Researcher: The target is an ABM domain-containing protein from Bacteroidales.

Target sequence: MIRLNVFVRVNETNREKAIEAAKELTACSLKEEGCIAYDTFESSTRRDVFMICETWQNAEVLAAHEKTAHFAQYVGIIQELAEMKLEKFEF

Starting nanobody, numbered sequentially: QLQLVESGGGLVQAGGSMRLSCAASRNIESYIMGWHRQAPGKQRELVAKIINDVTNYADSVKGRFTISRDNTKNTVYLQMNSLKVEDTAVYYCAAWLYSEDESYWGQGTQVTVSS

Structure prediction before any mutation:
Amino acid sequence: MIRLNVFVRVNETNREKAIEAAKELTACSLKEEGCIAYDTFESSTRRDVFMICETWQNAEVLAAHEKTAHFAQYVGIIQELAEMKLEKFEF
Amino acid sequence: QLQLVESGGGLVQAGGSMRLSCAASRNIESYIMGWHRQAPGKQRELVAKIINDVTNYADSVKGRFTISRDNTKNTVYLQMNSLKVEDTAVYYCAAWLYSEDESYWGQGTQVTVSS
């Protein structure tokens, strides 16, 4: 399985729009075959940080996720509004 | 390692057109490709990006600039029309591989728009 921890740092001006895009991305991604877990978490101690946690069955389904229309739409919005840093783990 | 080399910059009159190219050293199909620009004394800003077949543009360039790519040539283009003096900047090609969180940047190409 593959775990992605996606840290998003966003200023106050863009925060609401970035979180809304992450919610839409979460809803769409949960419908994909091979999506084991997907959710968005706000930091309780840092207002300018939230995290998207993703668990995928294997690299093939993760590659398919990256080719979806909702990936292009919502990752595109978040990347425009905020800084993204990813951690990848295989288990 | 992915290497990116921009070309096509130069001097152009306001209202003119210019096409930038970004040659990649390997296949770019899995990458999010983009163009950024930086005017002197200003922060680097996103101009355009392409994710699969979906394009996004900064408001300041919508309707005037077009990003495209040719995966068979490992090349990304920026067609710039109706150029304005405020479009004067160094233009950078960028690539991002999401699942590996790997970013690559070209060295940039100067675009100068004279009135």
């Amino acid at each position: 399985m593959i775990r992605l921890n996606v840290f998003v740092r966003v200023n106050e001006t863009n925060r609401e729009k970035a979180i809304e895009a992450a919610k839409e991305l979460t809803a769409c991604s949960l419908k994909e075959e091979g999506c084991i877990a997907y959710d968005t978490f706000e930091s309780s101690t840092r207002r300018d940080v939230f995290m998207i946690c993703e668990t995928w069955q294997n690299a093939e389904v993760l590659a398919a996720h990256e080719k979806t229309a909702h990936f292009a739409q919502y990752v595109g919005i978040i990347q425009e509004l905020a800084e993204m840093k990813l951690e990848k783990f295989e288990f | 390692q992915l290497q990116l080399v921009e070309s096509g910059g130069g001097l152009v009159q306001a209202g003119g057109s210019m096409r930038l190219s970004c040659a990649a050293s390997r296949n770019i199909e899995s990458y999010i490709m983009g163009w950024h620009r930086q005017a002197p004394g200003k922060q680097r800003e996103l101009v355009a990006k392409i994710i699969n077949d979906v394009t996004n543009y900064a408001d300041s360039v919508k309707g005037r600039f077009t990003i495209s790519r040719d995966n068979t040539k490992n090349t990304v283009y920026l067609q710039m029309n109706s150029l304005k003096v405020e479009d004067t900047a160094v233009y950078y090609c960028a690539a991002w591989l999401y699942s590996e969180d790997e970013s690559y940047w070209g060295q940039g190409t100067q675009v100068t728009v004279s009135s």

Modeller: All structures and binding changes here are a model's predictions for each variant, not measurements.

Researcher: The first design changes the nanobody's serine 30 to asparagine, methionine 33 to alanine and leucine 97 to serine. None of the original residues touches the target steadily. What happens?

Modeller: Computed binding goes down, and the model finds no reliable placement for the nanobody. No single change can be blamed. The starting sequence remains the template, the best design so far.

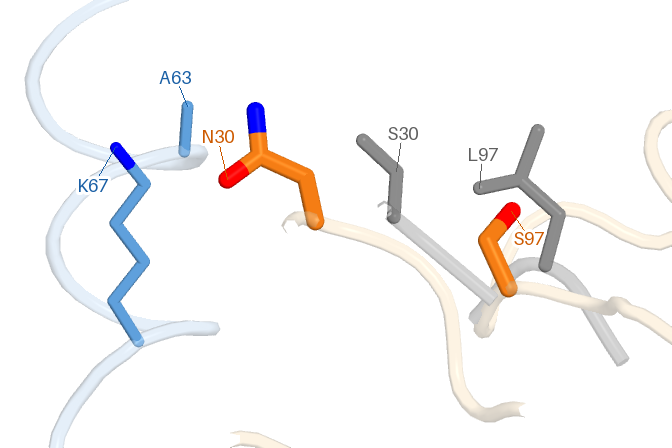
Serine 30 to asparagine and leucine 97 to serine near target Ala63 and Lys67, with old side chains gray, new ones orange and target residues blue. Each close-up shows one of several predicted models, with close polar atoms joined by dashes; the text goes by what most predictions agree on, which may be fewer bonds.

Researcher: Ile51 in CDR2 rests against target Phe71 and Ala72. What about isoleucine 51 to tyrosine?

Modeller: That is predicted to destabilize the complex. The binding geometry becomes uncertain, perhaps because this nonpolar patch of helix has little room for a ring.

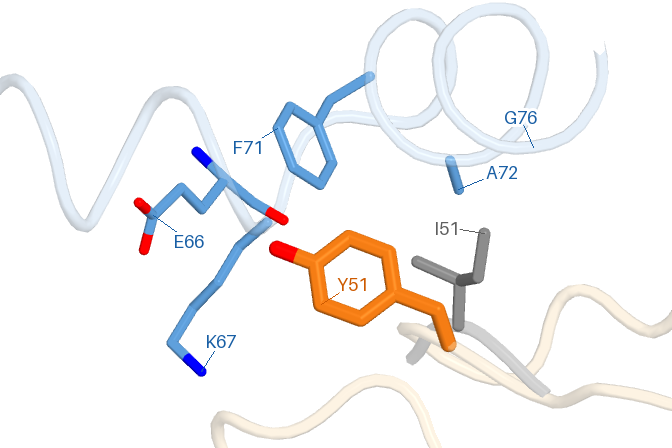
Isoleucine 51 to tyrosine, overlaid on the template's pose near target Phe71 and Ala72.

Researcher: And isoleucine 51 to leucine, against the same patch?

Modeller: It scores below the template, with no dependable pose. Leucine matches isoleucine in size and hydrophobicity, so where the side chain branches probably matters.

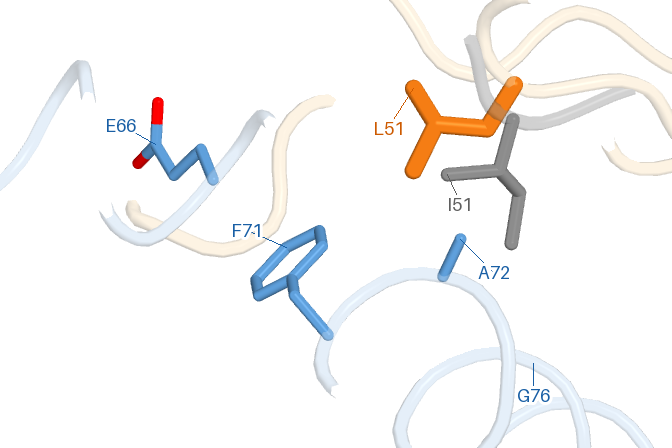
Isoleucine 51 to leucine, overlaid on the template's pose beside target Phe71 and Ala72.

Researcher: Binder Asn52 hydrogen-bonds to the backbone of target Glu66 and lies against Lys67. How does asparagine 52 to glycine fare?

Modeller: It is expected to reduce affinity, and the nanobody's position becomes unclear. Glycine has no side chain to make those contacts and may also loosen the loop.

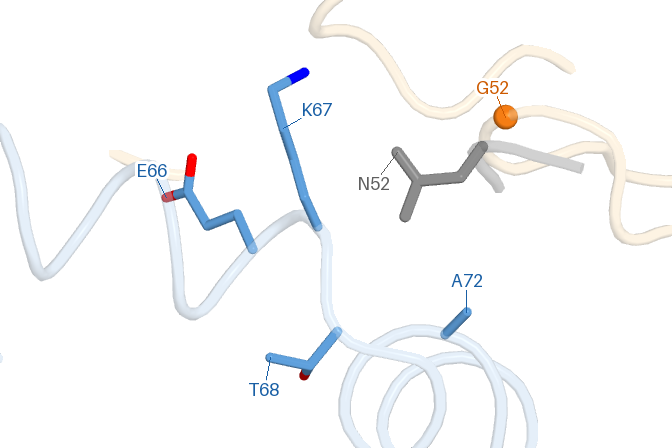
Asparagine 52 to glycine, overlaid on the template's pose near target Glu66 and Lys67.

Researcher: Tyr98 in CDR3 hydrogen-bonds to target Glu54 and touches Glu66, Phe71, Val75 and Leu86. What does tyrosine 98 to leucine do?

Modeller: By the model, this design is less likely to bind, and no clear pose emerges. Leucine lacks the hydroxyl and probably cannot fill the space between the target's helices and strands as the ring does.

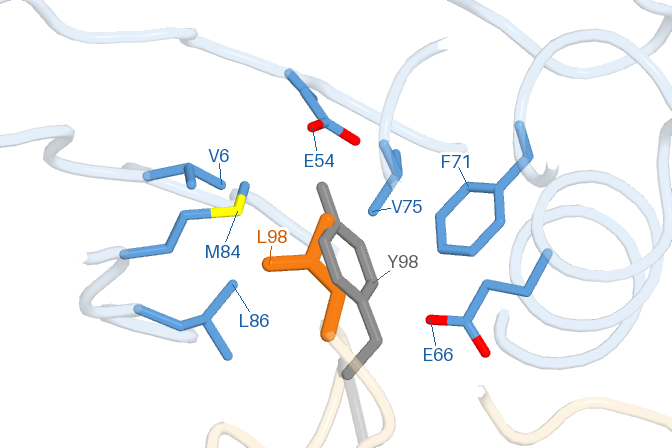
Tyrosine 98 to leucine among target Glu54, Glu66, Phe71, Val75 and Leu86.

Researcher: Binder Asp101 touches target Lys85 and Leu86, hydrogen-bonding to the latter's backbone. What about aspartate 101 to asparagine?

Modeller: Computed binding is essentially unchanged, so the template keeps aspartate. Asparagine preserves both the hydrogen bond and the packing with target Leu86, suggesting that the charge and the Lys85 contact matter little.

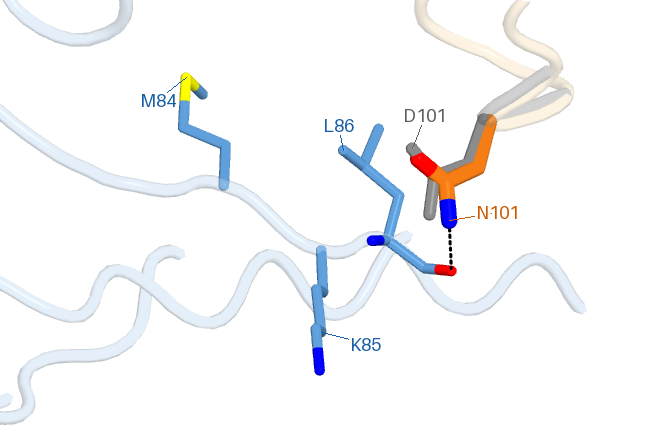
Aspartate 101 to asparagine beside target Met84, Lys85 and Leu86.

Researcher: Back at the contact with target Phe71 and Ala72, what comes of isoleucine 51 to tryptophan?

Modeller: The design scores below the template. The model cannot settle on an arrangement, plausibly because the indole is too bulky here.

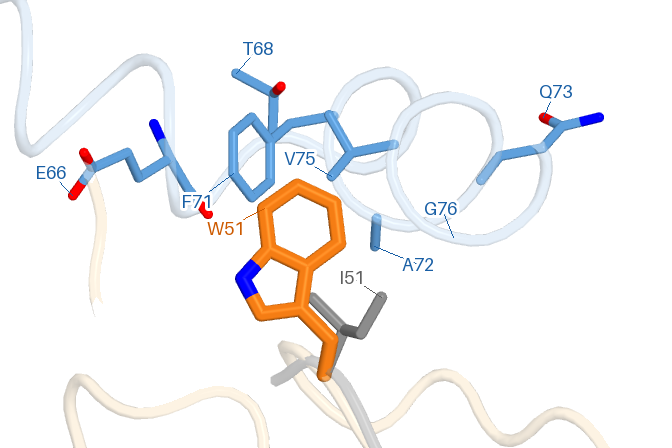
Isoleucine 51 to tryptophan, overlaid on the template's pose near target Phe71, Ala72 and Val75.

Researcher: Asn56 in CDR2 has no stable contact with the target. What follows from asparagine 56 to arginine?

Modeller: It is predicted to stabilize the complex, and this design becomes the template. Arg56 lies along target Gly76, Ile77 and Glu80, forming a salt bridge with the glutamate. Its length and charge probably let it use an acidic site that asparagine cannot reach. Binder Leu46 and Trp96 also gain contacts, with target Glu80 and Val75 respectively.

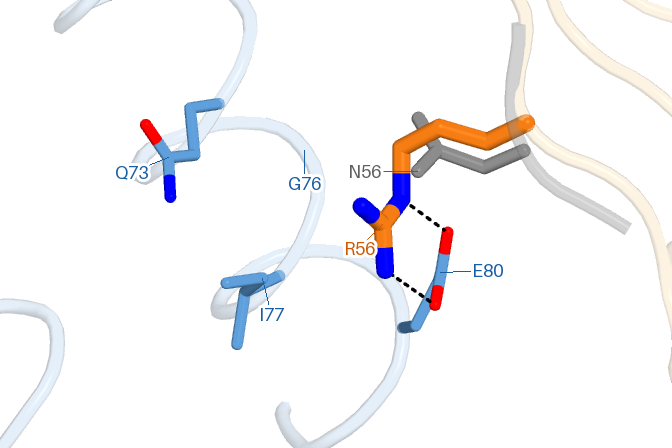
Asparagine 56 to arginine beside target Gly76, Ile77 and Glu80.

Researcher: Next come serine 30 to asparagine, leucine 97 to arginine and glutamate 102 to lysine, all at positions without lasting target contacts. How do they do together?

Modeller: Computed binding goes up, and all three enter the template. Asn30 hydrogen-bonds to target Glu66 and the Ala63 backbone and touches Lys67. Arg97 forms a salt bridge with that same Glu66, while Lys102 finds no steady partner. Binder Glu29 now pairs with target Lys67, though binder Leu46 and Lys49 lose their contacts with target Glu80 and Gly76 respectively. The new polar network is the likely reason, but no change is tested alone.

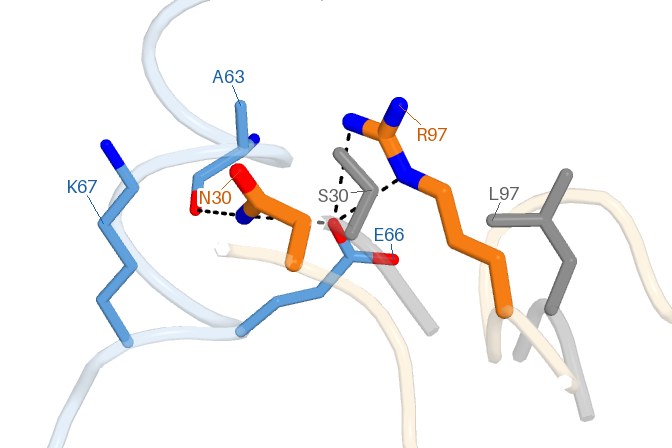
Serine 30 to asparagine and leucine 97 to arginine near target Ala63, Glu66 and Lys67.

Researcher: Binder Ser99 touches target Leu62 and hydrogen-bonds to Glu66 through both its backbone and its side chain. What about serine 99 to histidine?

Modeller: That is expected to reduce affinity sharply, and no trustworthy pose remains. The ring probably crowds a site where a small hydroxyl fits.

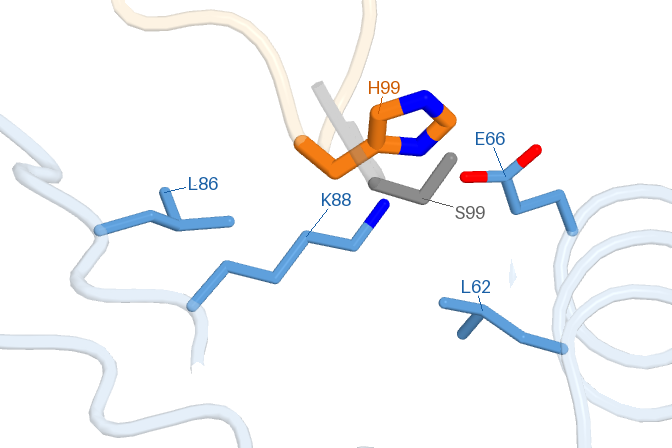
Serine 99 to histidine near target Leu62 and Glu66.

Researcher: Ile32 in CDR1 only grazes target Gln79. What does isoleucine 32 to threonine do?

Modeller: It scores far below the template. Threonine grazes the same residue, but binder Asn30 loses its hydrogen bonds to target Ala63 and Glu66 and its contact with Lys67. Isoleucine may therefore act indirectly, by holding CDR1 in shape.

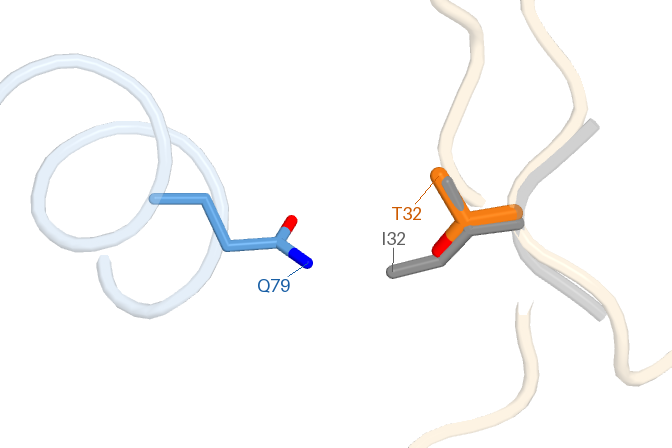
Isoleucine 32 to threonine near target Gln79.

Researcher: Binder Glu29 rests against target Lys67 in a salt bridge. How about glutamate 29 to aspartate?

Modeller: This is expected to enhance affinity, and Asp29 joins the template. It makes the same contacts, so they do not explain the gain. A shorter side chain might lose less freedom on binding.

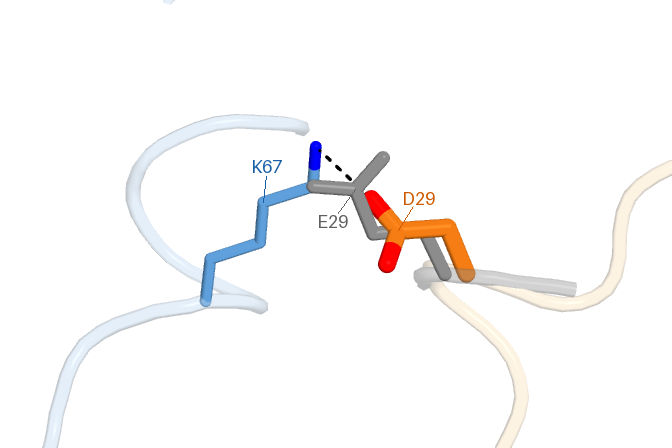
Glutamate 29 to aspartate beside target Lys67.

Researcher: Binder Arg56 now hydrogen-bonds to the backbone of target Gln73, touches Gly76 and pairs with Glu80. What happens with arginine 56 to glutamine?

Modeller: It scores about level with the template, which keeps arginine. Glutamine touches target Gly76 and hydrogen-bonds to its backbone, and binder Tyr98 gains a contact with target Met84. The salt bridge thus seems dispensable if a long polar side chain still reaches this helix.

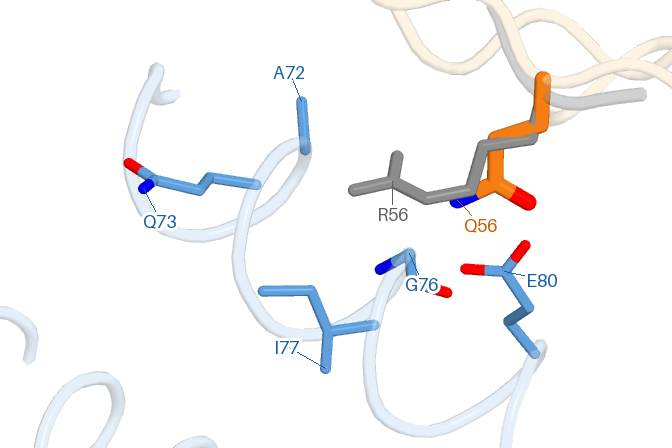
Arginine 56 to glutamine near target Gln73, Gly76 and Glu80.

Researcher: Binder Ile51 still sits against target Phe71 and Ala72. What does isoleucine 51 to tryptophan do in the current template?

Modeller: It is predicted to destabilize the complex severely, again leaving the pose unresolved. The contacts gained elsewhere apparently cannot offset a poor fit here.

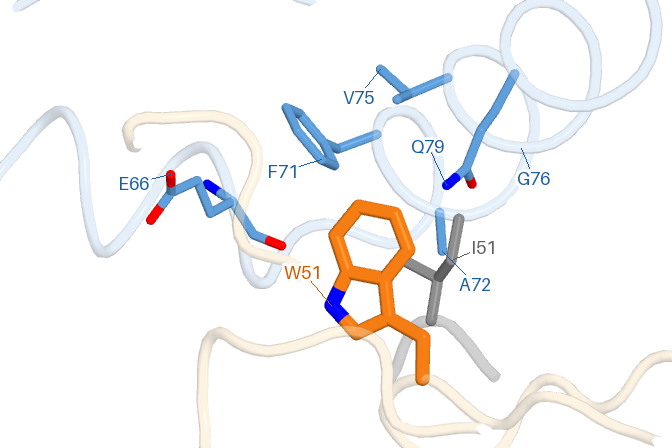
Isoleucine 51 to tryptophan near target Phe71, Ala72 and Val75.

Researcher: Binder Asp29 pairs with target Lys67, binder Arg97 pairs with target Glu66, and binder Asp53 has no regular partner. What about aspartate 29 to glutamate, aspartate 53 to glutamate and arginine 97 to leucine?

Modeller: Computed binding goes down steeply. Glu29 holds target Lys67 only through a backbone hydrogen bond, and neither Glu53 nor Leu97 engages the target steadily. Binder Asn30 also loses its hydrogen bonds. Disruption of the network around target Glu66 is a plausible cause, though the three changes cannot be separated.

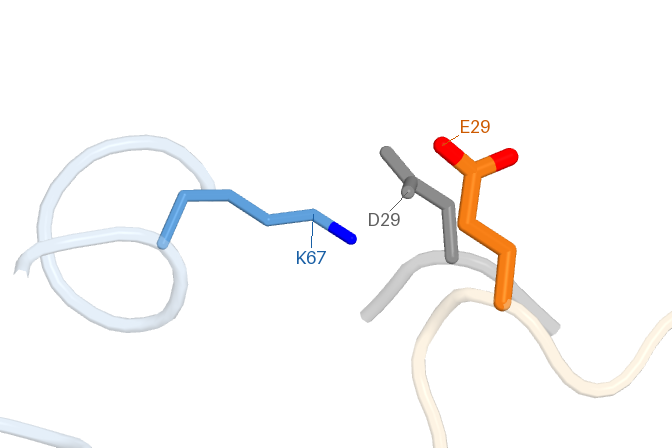
Aspartate 29 to glutamate beside target Lys67.

Researcher: Thr55 in CDR2 makes no persistent target contact. How does threonine 55 to proline fare?

Modeller: By the model, the design is more likely to bind, and it becomes the template. The contacts do not explain this: proline also stays off the target, and binder Asn52 loses a contact with target Ala72. Proline may stiffen the backbone in a useful shape.

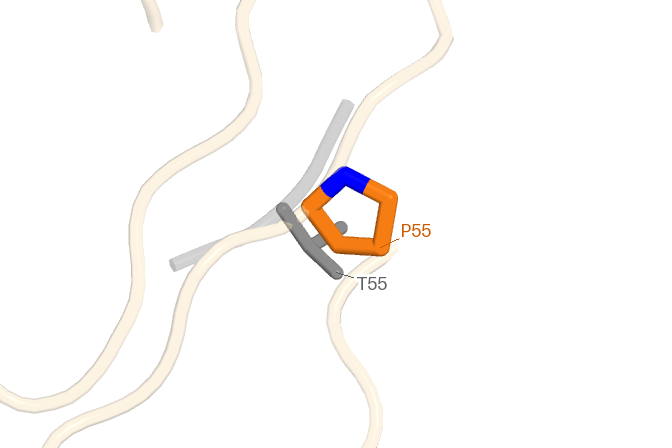
Threonine 55 to proline, with no target residue close enough to be drawn.

Researcher: Binder Ser99 still touches target Leu62 and hydrogen-bonds to Glu66. What about serine 99 to threonine?

Modeller: It scores far below the template. Threonine keeps the contact with target Leu62 but loses the hydrogen bonds to Glu66, and binder Asn30, Arg56 and Trp96 lose contacts too, despite some gains elsewhere. The extra methyl probably keeps the hydroxyl and backbone from lining up with the glutamate.

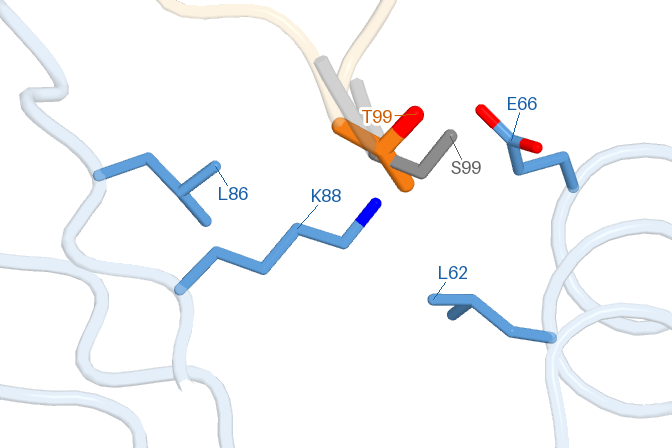
Serine 99 to threonine near target Leu62 and Glu66.

Researcher: In this template, Asp29 only brushes target Lys67, Arg97 pairs with target Glu66, and Lys102 has no steady partner. What comes of aspartate 29 to glutamate, arginine 97 to aspartate and lysine 102 to arginine?

Modeller: Together they are expected to reduce affinity greatly. Binder Glu29 and Glu100 gain salt bridges to target Lys67 and Lys88 respectively, but Asp97 and Arg102 make no stable contact, and binder Asn30 loses its hydrogen bonds. Asp97 may be repelled by target Glu66, although that change is not isolated.

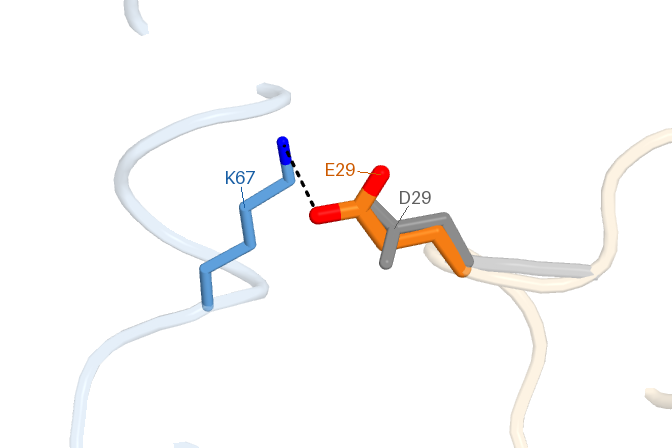
Aspartate 29 to glutamate near target Lys67.

Researcher: Which design is best overall?

Modeller: The template carrying Asp29, Asn30, Pro55, Arg56, Arg97 and Lys102. It scores far above the starting nanobody, and the model is confident of its interface.

Its sequence: QLQLVESGGGLVQAGGSMRLSCAASRNIDNYIMGWHRQAPGKQRELVAKIINDVPRYADSVKGRFTISRDNTKNTVYLQMNSLKVEDTAVYYCAAWRYSEDKSYWGQGTQVTVSS

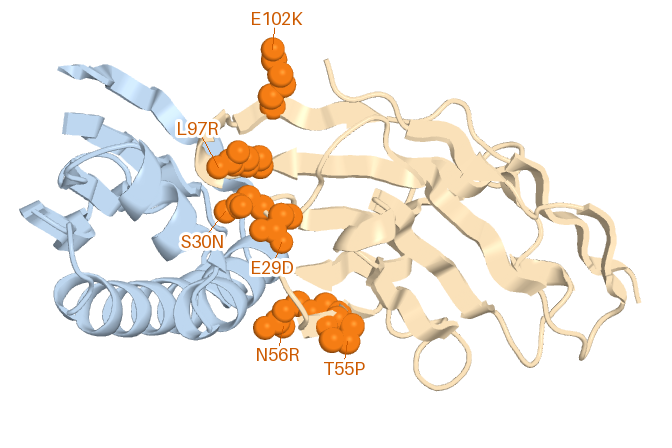
The whole final complex, with the target pale blue, the binder pale orange and side chains that differ from the start as orange spheres.

Researcher: What does this target want from a binder?

Modeller: The predictions favor a polar network around target Glu66, supplied by binder Asn30, Asn52, a positively charged Arg97 and a small Ser99. The evidence for positions 30 and 97 comes only from combined changes. They also favor closely fitted packing, with binder Ile51 against target Phe71 and Ala72, and the ring of binder Tyr98 against target Phe71 and Leu86, its hydroxyl reaching Glu54.

Around that core, the model prefers a long polar side chain at binder position 56, either arginine or glutamine, and accepts aspartate or asparagine at 101 to bond with the backbone of target Leu86. It favors aspartate over glutamate at binder position 29, along with Ile32 and Pro55, which may support loop shape.

The predictions argue against leucine or aromatic rings at binder position 51, glycine at 52, leucine at 98, threonine at 32, side chains larger than serine at 99, and combinations that remove the positive charge at 97.